Engineer: A proline sits within a helix at the binding site of our target, the CRISPR system Cms protein Csm2 from Bacteroidota.

The target sequence is: MEDLDKIHPEQLIKAAEDKGKALSKNLKTNQVRNFFSAVLSIKNKVELMGNDFKFNEIETELILLKPKLAYAAGRQTSVRPFKEFVDEALEALIKAKDKKKALENFFSLVESFVAYHKYHGGN

The starting 64-residue minibinder is: NNDPNDPNAPAEGRELARLFDELEALGLMDRALYDEVFREAMADGEFRRDVIKYVKEFLERRAQ

Structure prediction before any mutation:
């Protein structure tokens, strides 16, 4: 079940590590640089909102992550498994009841992916 | 694809503007985001078509 707001931290970290390791050889993070930049921009906006969090303020930017990844995957097929991983997470985020918690877990998932991708020799 | 003579670019630009105008009217897109993404989309036809696809899907889902 796709409960990104309710996922246990251990399951979140395992998902990120497994994918980061699996993609360490074939994905170069510069192939999806625009995606990572967009995620960081969204994270910064959420942090600026603080206790005044409103999901609709960043909802369109979240949706626009999808075409950024589709574009990267269309240019380089090595991006497709990463696109599938992120699309699944984005759908779980959109369905989540606690949007702020789901967003925090989404940011943690992406950040952990990058860390484990690099740890397993990815560049 | 990114050909400046792409015959679909004017129609796709109008569609994109319509979608972005709707997002802005719903309070889901501010002018800064609108201008930034519109400029990027008009510079690259593949990206533009993907933006149109995903924004349409988003607006359709929201209407349900």
């Amino acid at each position: 079940m796709e409960d990104l707001d309710k996922i246990h931290p251990e399951q979140l970290i395992k998902a990120a590590e497994d994918k980061g390791k699996a993609l360490s050889k074939n994905l170069k993070t510069n192939q999806v640089r625009n995606f990572f930049s967009a995620v960081l921009s969204i994270k910064n906006k959420v942090e600026l909102m603080g206790n005044d969090f409103k999901f609709n303020e960043i909802e369109t930017e979240l949706i626009l992550l999808k075409p950024k990844l589709a574009y990267a995957a269309g240019r380089q097929t090595s991006v497709r498994p990463f696109k599938e991983f992120v699309d699944e997470a984005l759908e779980a985020l959109i369905k989540a009841k606690d949007k702020k918690k789901a967003l925090e877990n989404f940011f943690s998932l992406v950040e952990s992916f990058v860390a484990y991708h690099k740890y397993h020799g990815g560049n | 694809n990114n050909d400046p003579n792409d015959p679909n670019a004017p129609a796709e630009g109008r569609e994109l503007a319509r979608l972005f105008d709707e997002l802005e009217a719903l309070g889901l897109m501010d002018r800064a985001l609108y201008d930034e993404v519109f400029r990027e989309a008009m510079a690259d036809g593949e990206f533009r078509r993907d933006v149109i696809k995903y924004v349409k899907e988003f607006l359709e889902r929201r209407a349900q």

Analyst: That proline is Pro67, and the binder's third helix lies against it. All structures and outcomes here come from computation, not experiment. Each candidate mutates the baseline, the best binder so far.

Engineer: True or false: with glutamate 46 to lysine, aspartate 50 to valine and tyrosine 54 to tryptophan, the binder no longer binds as well.

Analyst: True, it is predicted to bind far less well. The original third-helix residues cover target Lys66, Pro67 and Tyr71. The candidate has no reliable placement, so its new contacts are unknown.

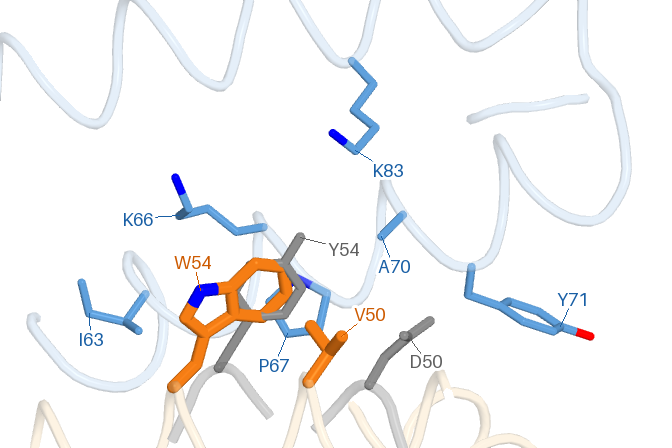
Tyrosine 54 to tryptophan and aspartate 50 to valine near target Lys66, Pro67 and Tyr71, with old side chains gray, new ones orange and target residues blue. Here and below, any dashes link polar atoms that lie close in one sampled model; the text counts only contacts that most of the models share.

Engineer: How do aspartate 44 to alanine, valine 51 to leucine and phenylalanine 58 to tyrosine affect the thermodynamic favourability of binding?

Analyst: Predicted favourability drops sharply. In the baseline, Asp44 hydrogen-bonds to target Tyr71, Val51 meets Pro67, and Phe58 rests on Glu59 and Ile63. Alanine cannot keep that bond, but without a dependable pose the cause stays open.

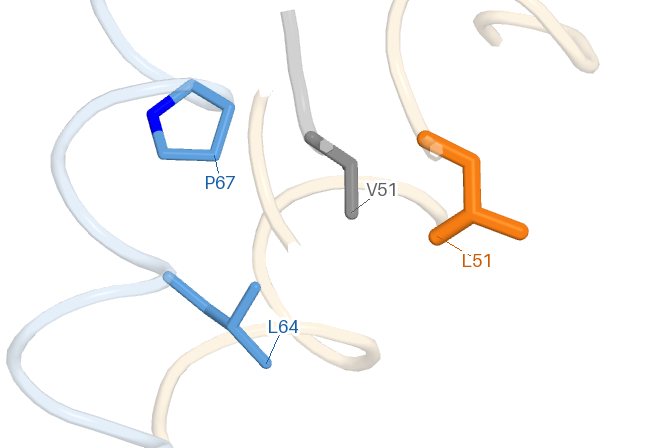
Valine 51 to leucine, overlaid on the baseline pose near target Leu64 and Pro67.

Engineer: Give me a verdict on leucine 23 to phenylalanine, glutamate 40 to arginine and tyrosine 54 to leucine.

Analyst: Decline, predicted to be large, with no clear pose. Glu40, in the binder's second helix, forms a salt bridge with target Lys68, so arginine may replace attraction with repulsion.

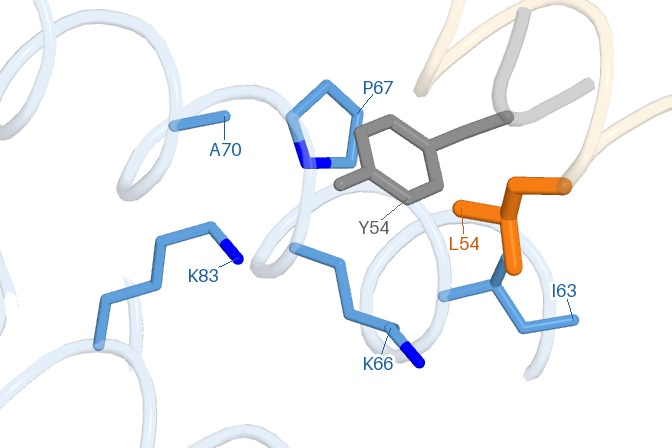
Tyrosine 54 to leucine beside target Ile63, Lys66 and Pro67.

Engineer: Are alanine 43 to serine, tyrosine 54 to glutamine and arginine 61 to glutamate expected to increase affinity?

Analyst: No, a large decrease is expected. Binder Ala43 has no steady contact, Tyr54 lies against target Lys66 and Pro67, and Arg61 pairs with target Glu91 while sitting near positive Lys66. Reversing that charge could cut either way, and no trustworthy pose settles it.

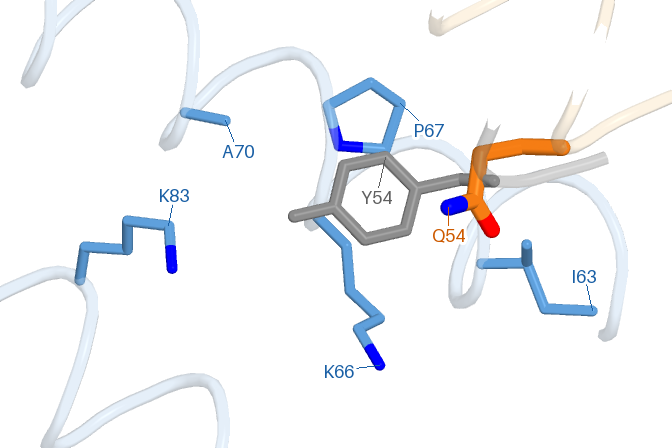
Tyrosine 54 to glutamine beside target Lys66, Pro67 and Ala70.

Engineer: I need a binder at least as good as the baseline. Do glycine 27 to lysine, phenylalanine 47 to valine and tyrosine 54 to tryptophan clear that bar?

Analyst: No, the prediction falls far short, leaving the placement uncertain. Binder Phe47 spans target Pro67, Lys68 and Tyr71, a surface that valine is probably too small to cover.

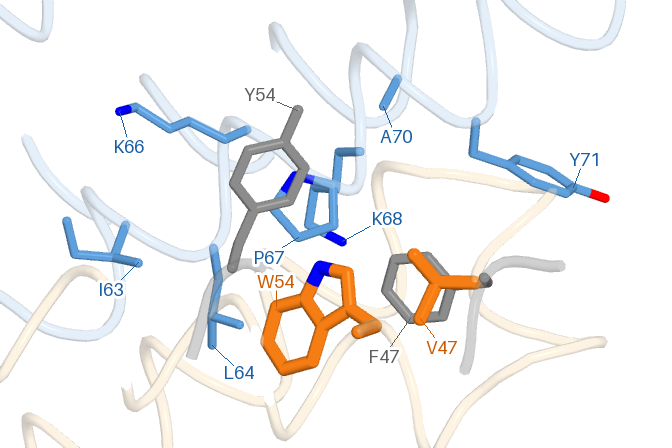
Tyrosine 54 to tryptophan and phenylalanine 47 to valine, overlaid on the baseline pose near target Pro67, Lys68 and Tyr71.

Engineer: True or false: leucine 23 to histidine, glutamate 46 to glutamine and tyrosine 54 to glutamate weaken binding.

Analyst: False, predicted binding improves, and this becomes the baseline. Where Leu23 in the first helix only grazes target Thr60, histidine packs against it and makes a hydrogen bond. Glu54 stays against target Pro67 and Lys66, whose charge may suit it, while Gln46 leaves Tyr71.

Elsewhere, binder Met29 reaches target Thr60, Val51 reaches Leu64, and Asp30 gains a salt bridge to target Lys45. Binder Asp44 loses its hydrogen bond and Arg61 its salt bridge. No single mutation can take the credit.

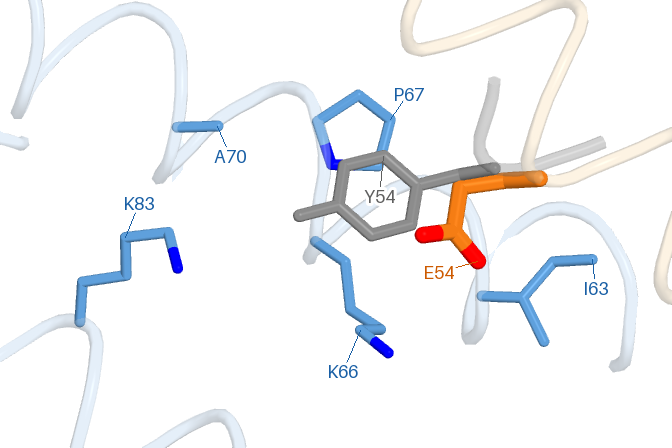
Tyrosine 54 to glutamate beside target Lys66, Pro67 and Lys83.

Engineer: What happens to binding favourability with glycine 27 to arginine and leucine 33 to histidine?

Analyst: It falls steeply in the prediction, with no settled pose. Gly27, in a binder loop, skims target Asn56 and Glu57, while Leu33 leans on target Glu61. Arginine may strain the loop, or polar histidine may pack poorly.

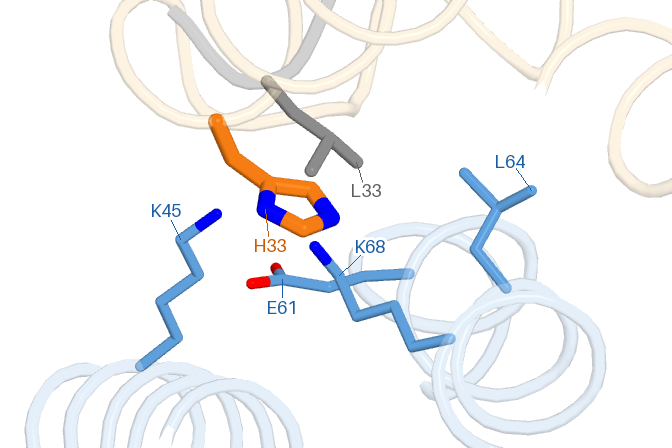
Leucine 33 to histidine, overlaid on the baseline pose near target Lys45, Glu61 and Leu64.

Engineer: What follows from glycine 27 to alanine, leucine 28 to isoleucine and glutamate 40 to methionine?

Analyst: Decline, a large one as modelled. Binder Leu28 rests on target Asn56 and hydrogen-bonds through its backbone to Thr60. The new geometry is unclear, but branching near the backbone could disturb this loop, and neutral methionine cannot form the salt bridge to target Lys68.

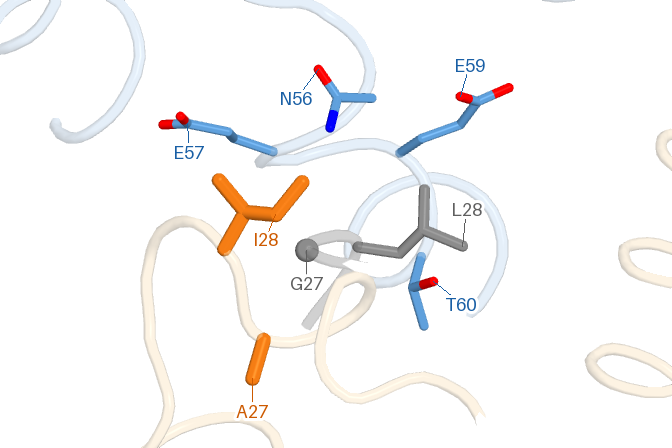
Leucine 28 to isoleucine and glycine 27 to alanine, overlaid on the baseline pose near target Asn56 and Thr60.

Engineer: Should affinity rise with glycine 27 to leucine, methionine 29 to serine and valine 37 to leucine?

Analyst: No, a large fall is expected, without a reliable pose. Binder Met29 touches target Thr60, and Val37 sits against Leu64. Serine may be too short for the first contact, and leucine too bulky for the second.

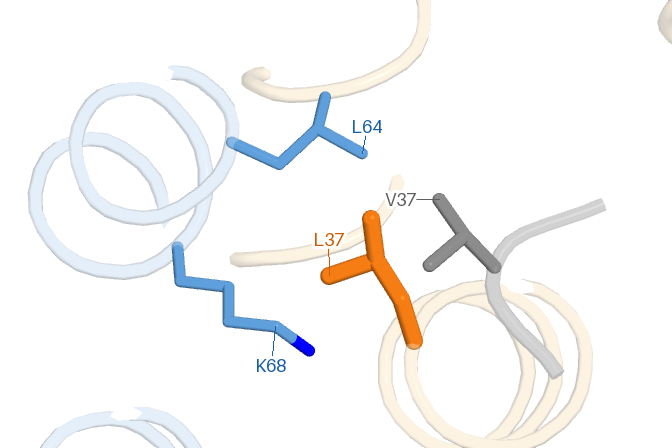
Valine 37 to leucine, overlaid on the baseline pose near target Leu64 and Lys68.

Engineer: Does a candidate with leucine 28 to phenylalanine and glutamate 54 to methionine at least match the baseline?

Analyst: No, it is predicted to be far worse and cannot be placed with confidence. A rigid ring may fit poorly where leucine meets target Asn56, and methionine removes the negative charge beside target Lys66.

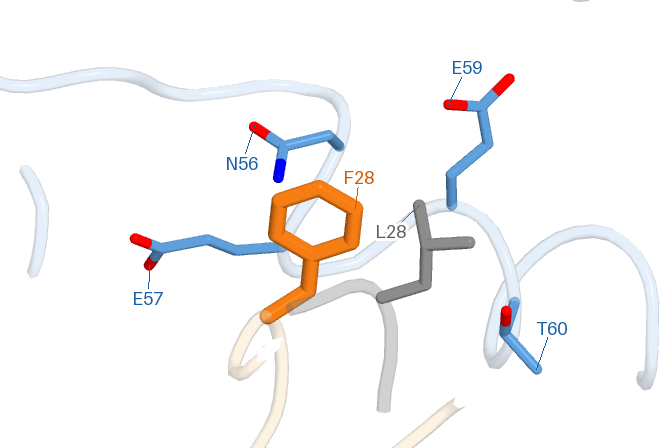
Leucine 28 to phenylalanine, overlaid on the baseline pose near target Asn56 and Thr60.

Engineer: True or false: binding suffers with glycine 27 to asparagine and phenylalanine 58 to alanine.

Analyst: True, severely so in the prediction. Binder Phe58 covers target Glu59 and Ile63, and alanine would likely expose that patch. The pose is unresolved, and the loop mutation may contribute too.

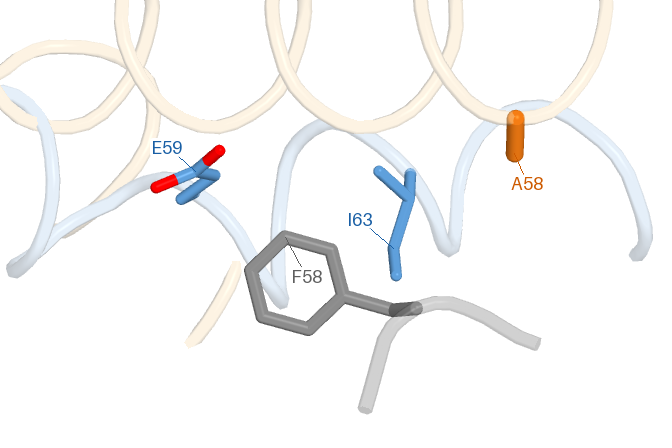
Phenylalanine 58 to alanine, overlaid on the baseline pose near target Glu59 and Ile63.

Engineer: How does favourability respond to glutamate 24 to methionine, glycine 45 to alanine and glutamate 54 to tyrosine?

Analyst: Computed favourability goes far down, with no dependable pose. Of these binder residues, only Glu54 steadily touches the target, at Lys66 and Pro67. Yet tyrosine fits there in the starting design, so contacts alone don't explain this.

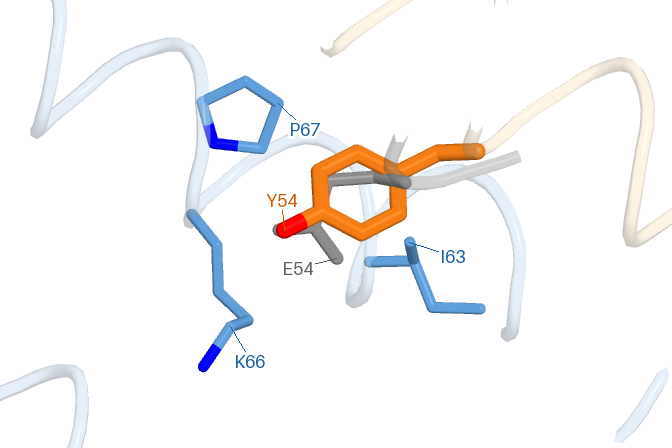
Glutamate 54 to tyrosine beside target Ile63, Lys66 and Pro67.

Engineer: Sum up asparagine 8 to tyrosine and phenylalanine 47 to tyrosine.

Analyst: Improvement, as predicted, and both join the baseline. Binder position 8 has no steady target contact before or after. Tyr47 keeps a ring against target Pro67, Lys68 and Tyr71, and binder Asp44 regains its hydrogen bond to Tyr71. That bond may help, though neither mutation is isolated.

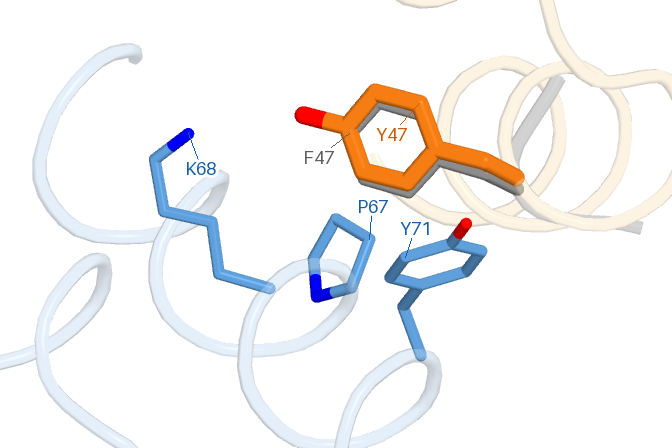
Phenylalanine 47 to tyrosine beside target Pro67, Lys68 and Tyr71.

Engineer: Is higher affinity expected from phenylalanine 20 to leucine, glutamate 24 to methionine and aspartate 50 to leucine?

Analyst: Yes, an increase is expected, and all three carry forward. Binder positions 20 and 24 remain without steady target contact. Asp50 touches only target Pro67, whereas Leu50 also reaches Ala70 and Tyr71. Covering this largely nonpolar patch with a hydrophobic side chain plausibly helps, even though binder Val51 loses target Leu64 and Glu54 loses a salt bridge to Lys66.

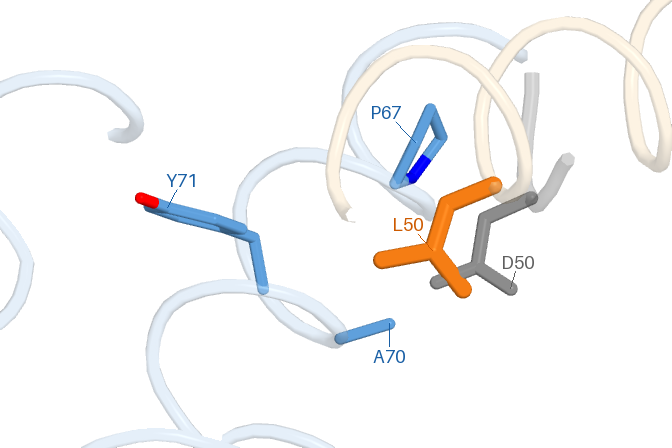
Aspartate 50 to leucine beside target Pro67, Ala70 and Tyr71.

Engineer: With that baseline as the bar, do leucine 50 to asparagine and glutamate 54 to histidine clear it?

Analyst: No, they miss it widely in the prediction, with no clear placement. Asparagine returns a polar group to the patch around target Ala70, and histidine removes the acid near Lys66. Either could be costly.

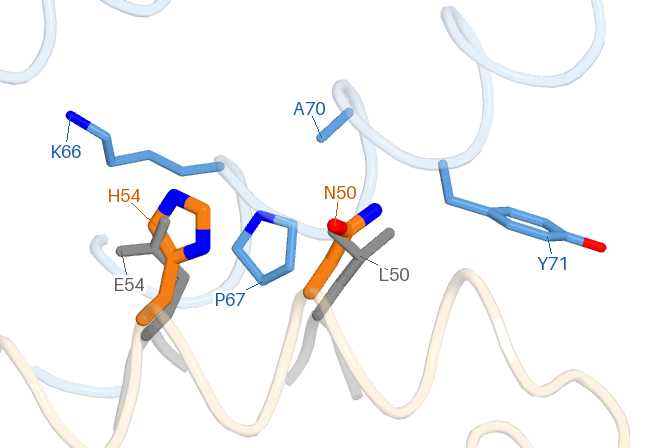
Glutamate 54 to histidine and leucine 50 to asparagine beside target Lys66, Pro67, Ala70 and Tyr71.

Engineer: True or false: glutamate 40 to valine, valine 55 to isoleucine and arginine 62 to tryptophan give a weaker binder.

Analyst: True, predicted binding is much weaker. Val40 loses the salt bridge to target Lys68 and finds no replacement. Ile55 only brushes target Leu64, where valine packs, and Trp62 stays as marginal to target Glu59 as arginine. Binder His23 and Leu28 also lose hydrogen bonds to target Thr60, as does Gly27 to Asn56, suggesting a wider shift.

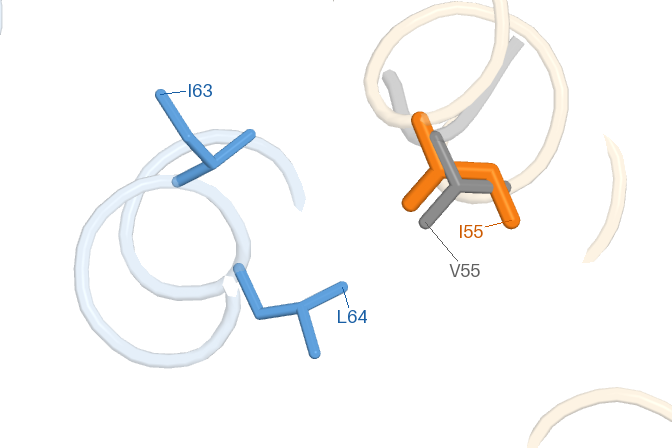
Valine 55 to isoleucine beside target Ile63 and Leu64.

Engineer: Which way does favourability move with histidine 23 to serine, tyrosine 47 to tryptophan and glutamate 54 to leucine?

Analyst: Sharply down, as computed, and the arrangement is uncertain. Serine may not reach target Thr60 as histidine does, tryptophan may crowd Pro67 and Tyr71, and leucine offers Lys66 no opposite charge.

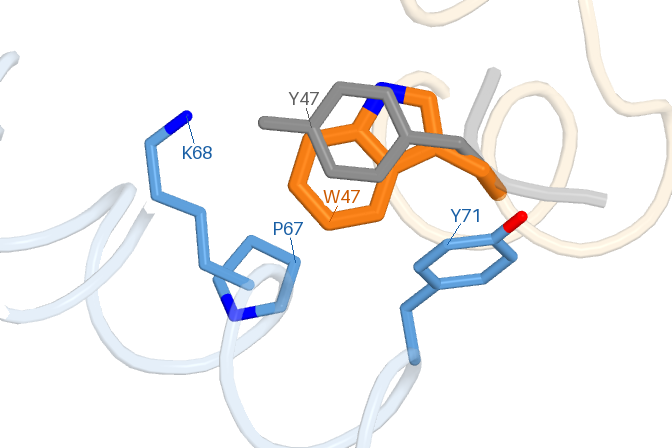
Tyrosine 47 to tryptophan beside target Pro67, Lys68 and Tyr71.

Engineer: What verdict describes leucine 26 to glycine, glutamate 40 to aspartate and leucine 50 to phenylalanine?

Analyst: Decline, predicted to be steep, with no trustworthy pose. Binder Leu26 hardly meets target Asn56, but glycine could loosen the first helix. Aspartate keeps the charge with less reach toward target Lys68, and phenylalanine may be too large beside Ala70.

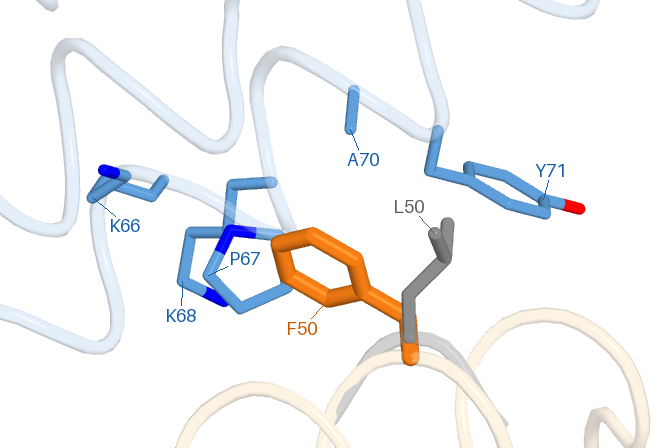
Leucine 50 to phenylalanine, overlaid on the baseline pose near target Pro67, Ala70 and Tyr71.

Engineer: Which design comes out best overall?

Analyst: The one carrying Tyr8, Leu20, His23, Met24, Gln46, Tyr47, Leu50 and Glu54. It is predicted to bind far better than the start, with a confidently modelled interface.

Its sequence is: NNDPNDPYAPAEGRELARLLDEHMALGLMDRALYDEVFREAMADGQYRRLVIKEVKEFLERRAQ

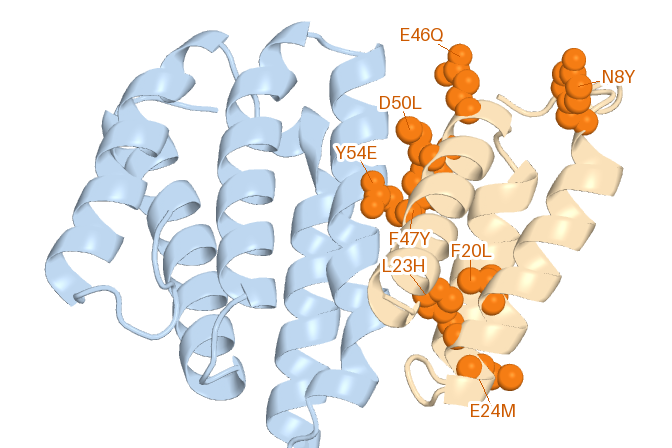
The whole final complex, with the target pale blue, the binder pale orange and side chains that differ from the start as orange spheres.

Engineer: So what does this target want from a binder?

Analyst: The predictions favour covering target Pro67, Ala70 and Tyr71 with a single aromatic ring at binder position 47 and leucine at 50, supported by Val51 and a hydrogen bond from Asp44. Hydrophobic Val37, Val55 and Phe58 on the binder cover target Leu64 and Ile63. Glutamates at 40 and 54 suit target Lys68 and Lys66, while binder His23 and the loop backbone at 27 and 28 supply hydrogen bonds to the site around target Asn56 and Thr60.

They disfavour candidates that replace binder Gly27, Leu28, Glu40 or Glu54, shrink Phe58, or put much smaller or larger side chains at 47. Because the mutations come in groups, each of these preferences remains an inference.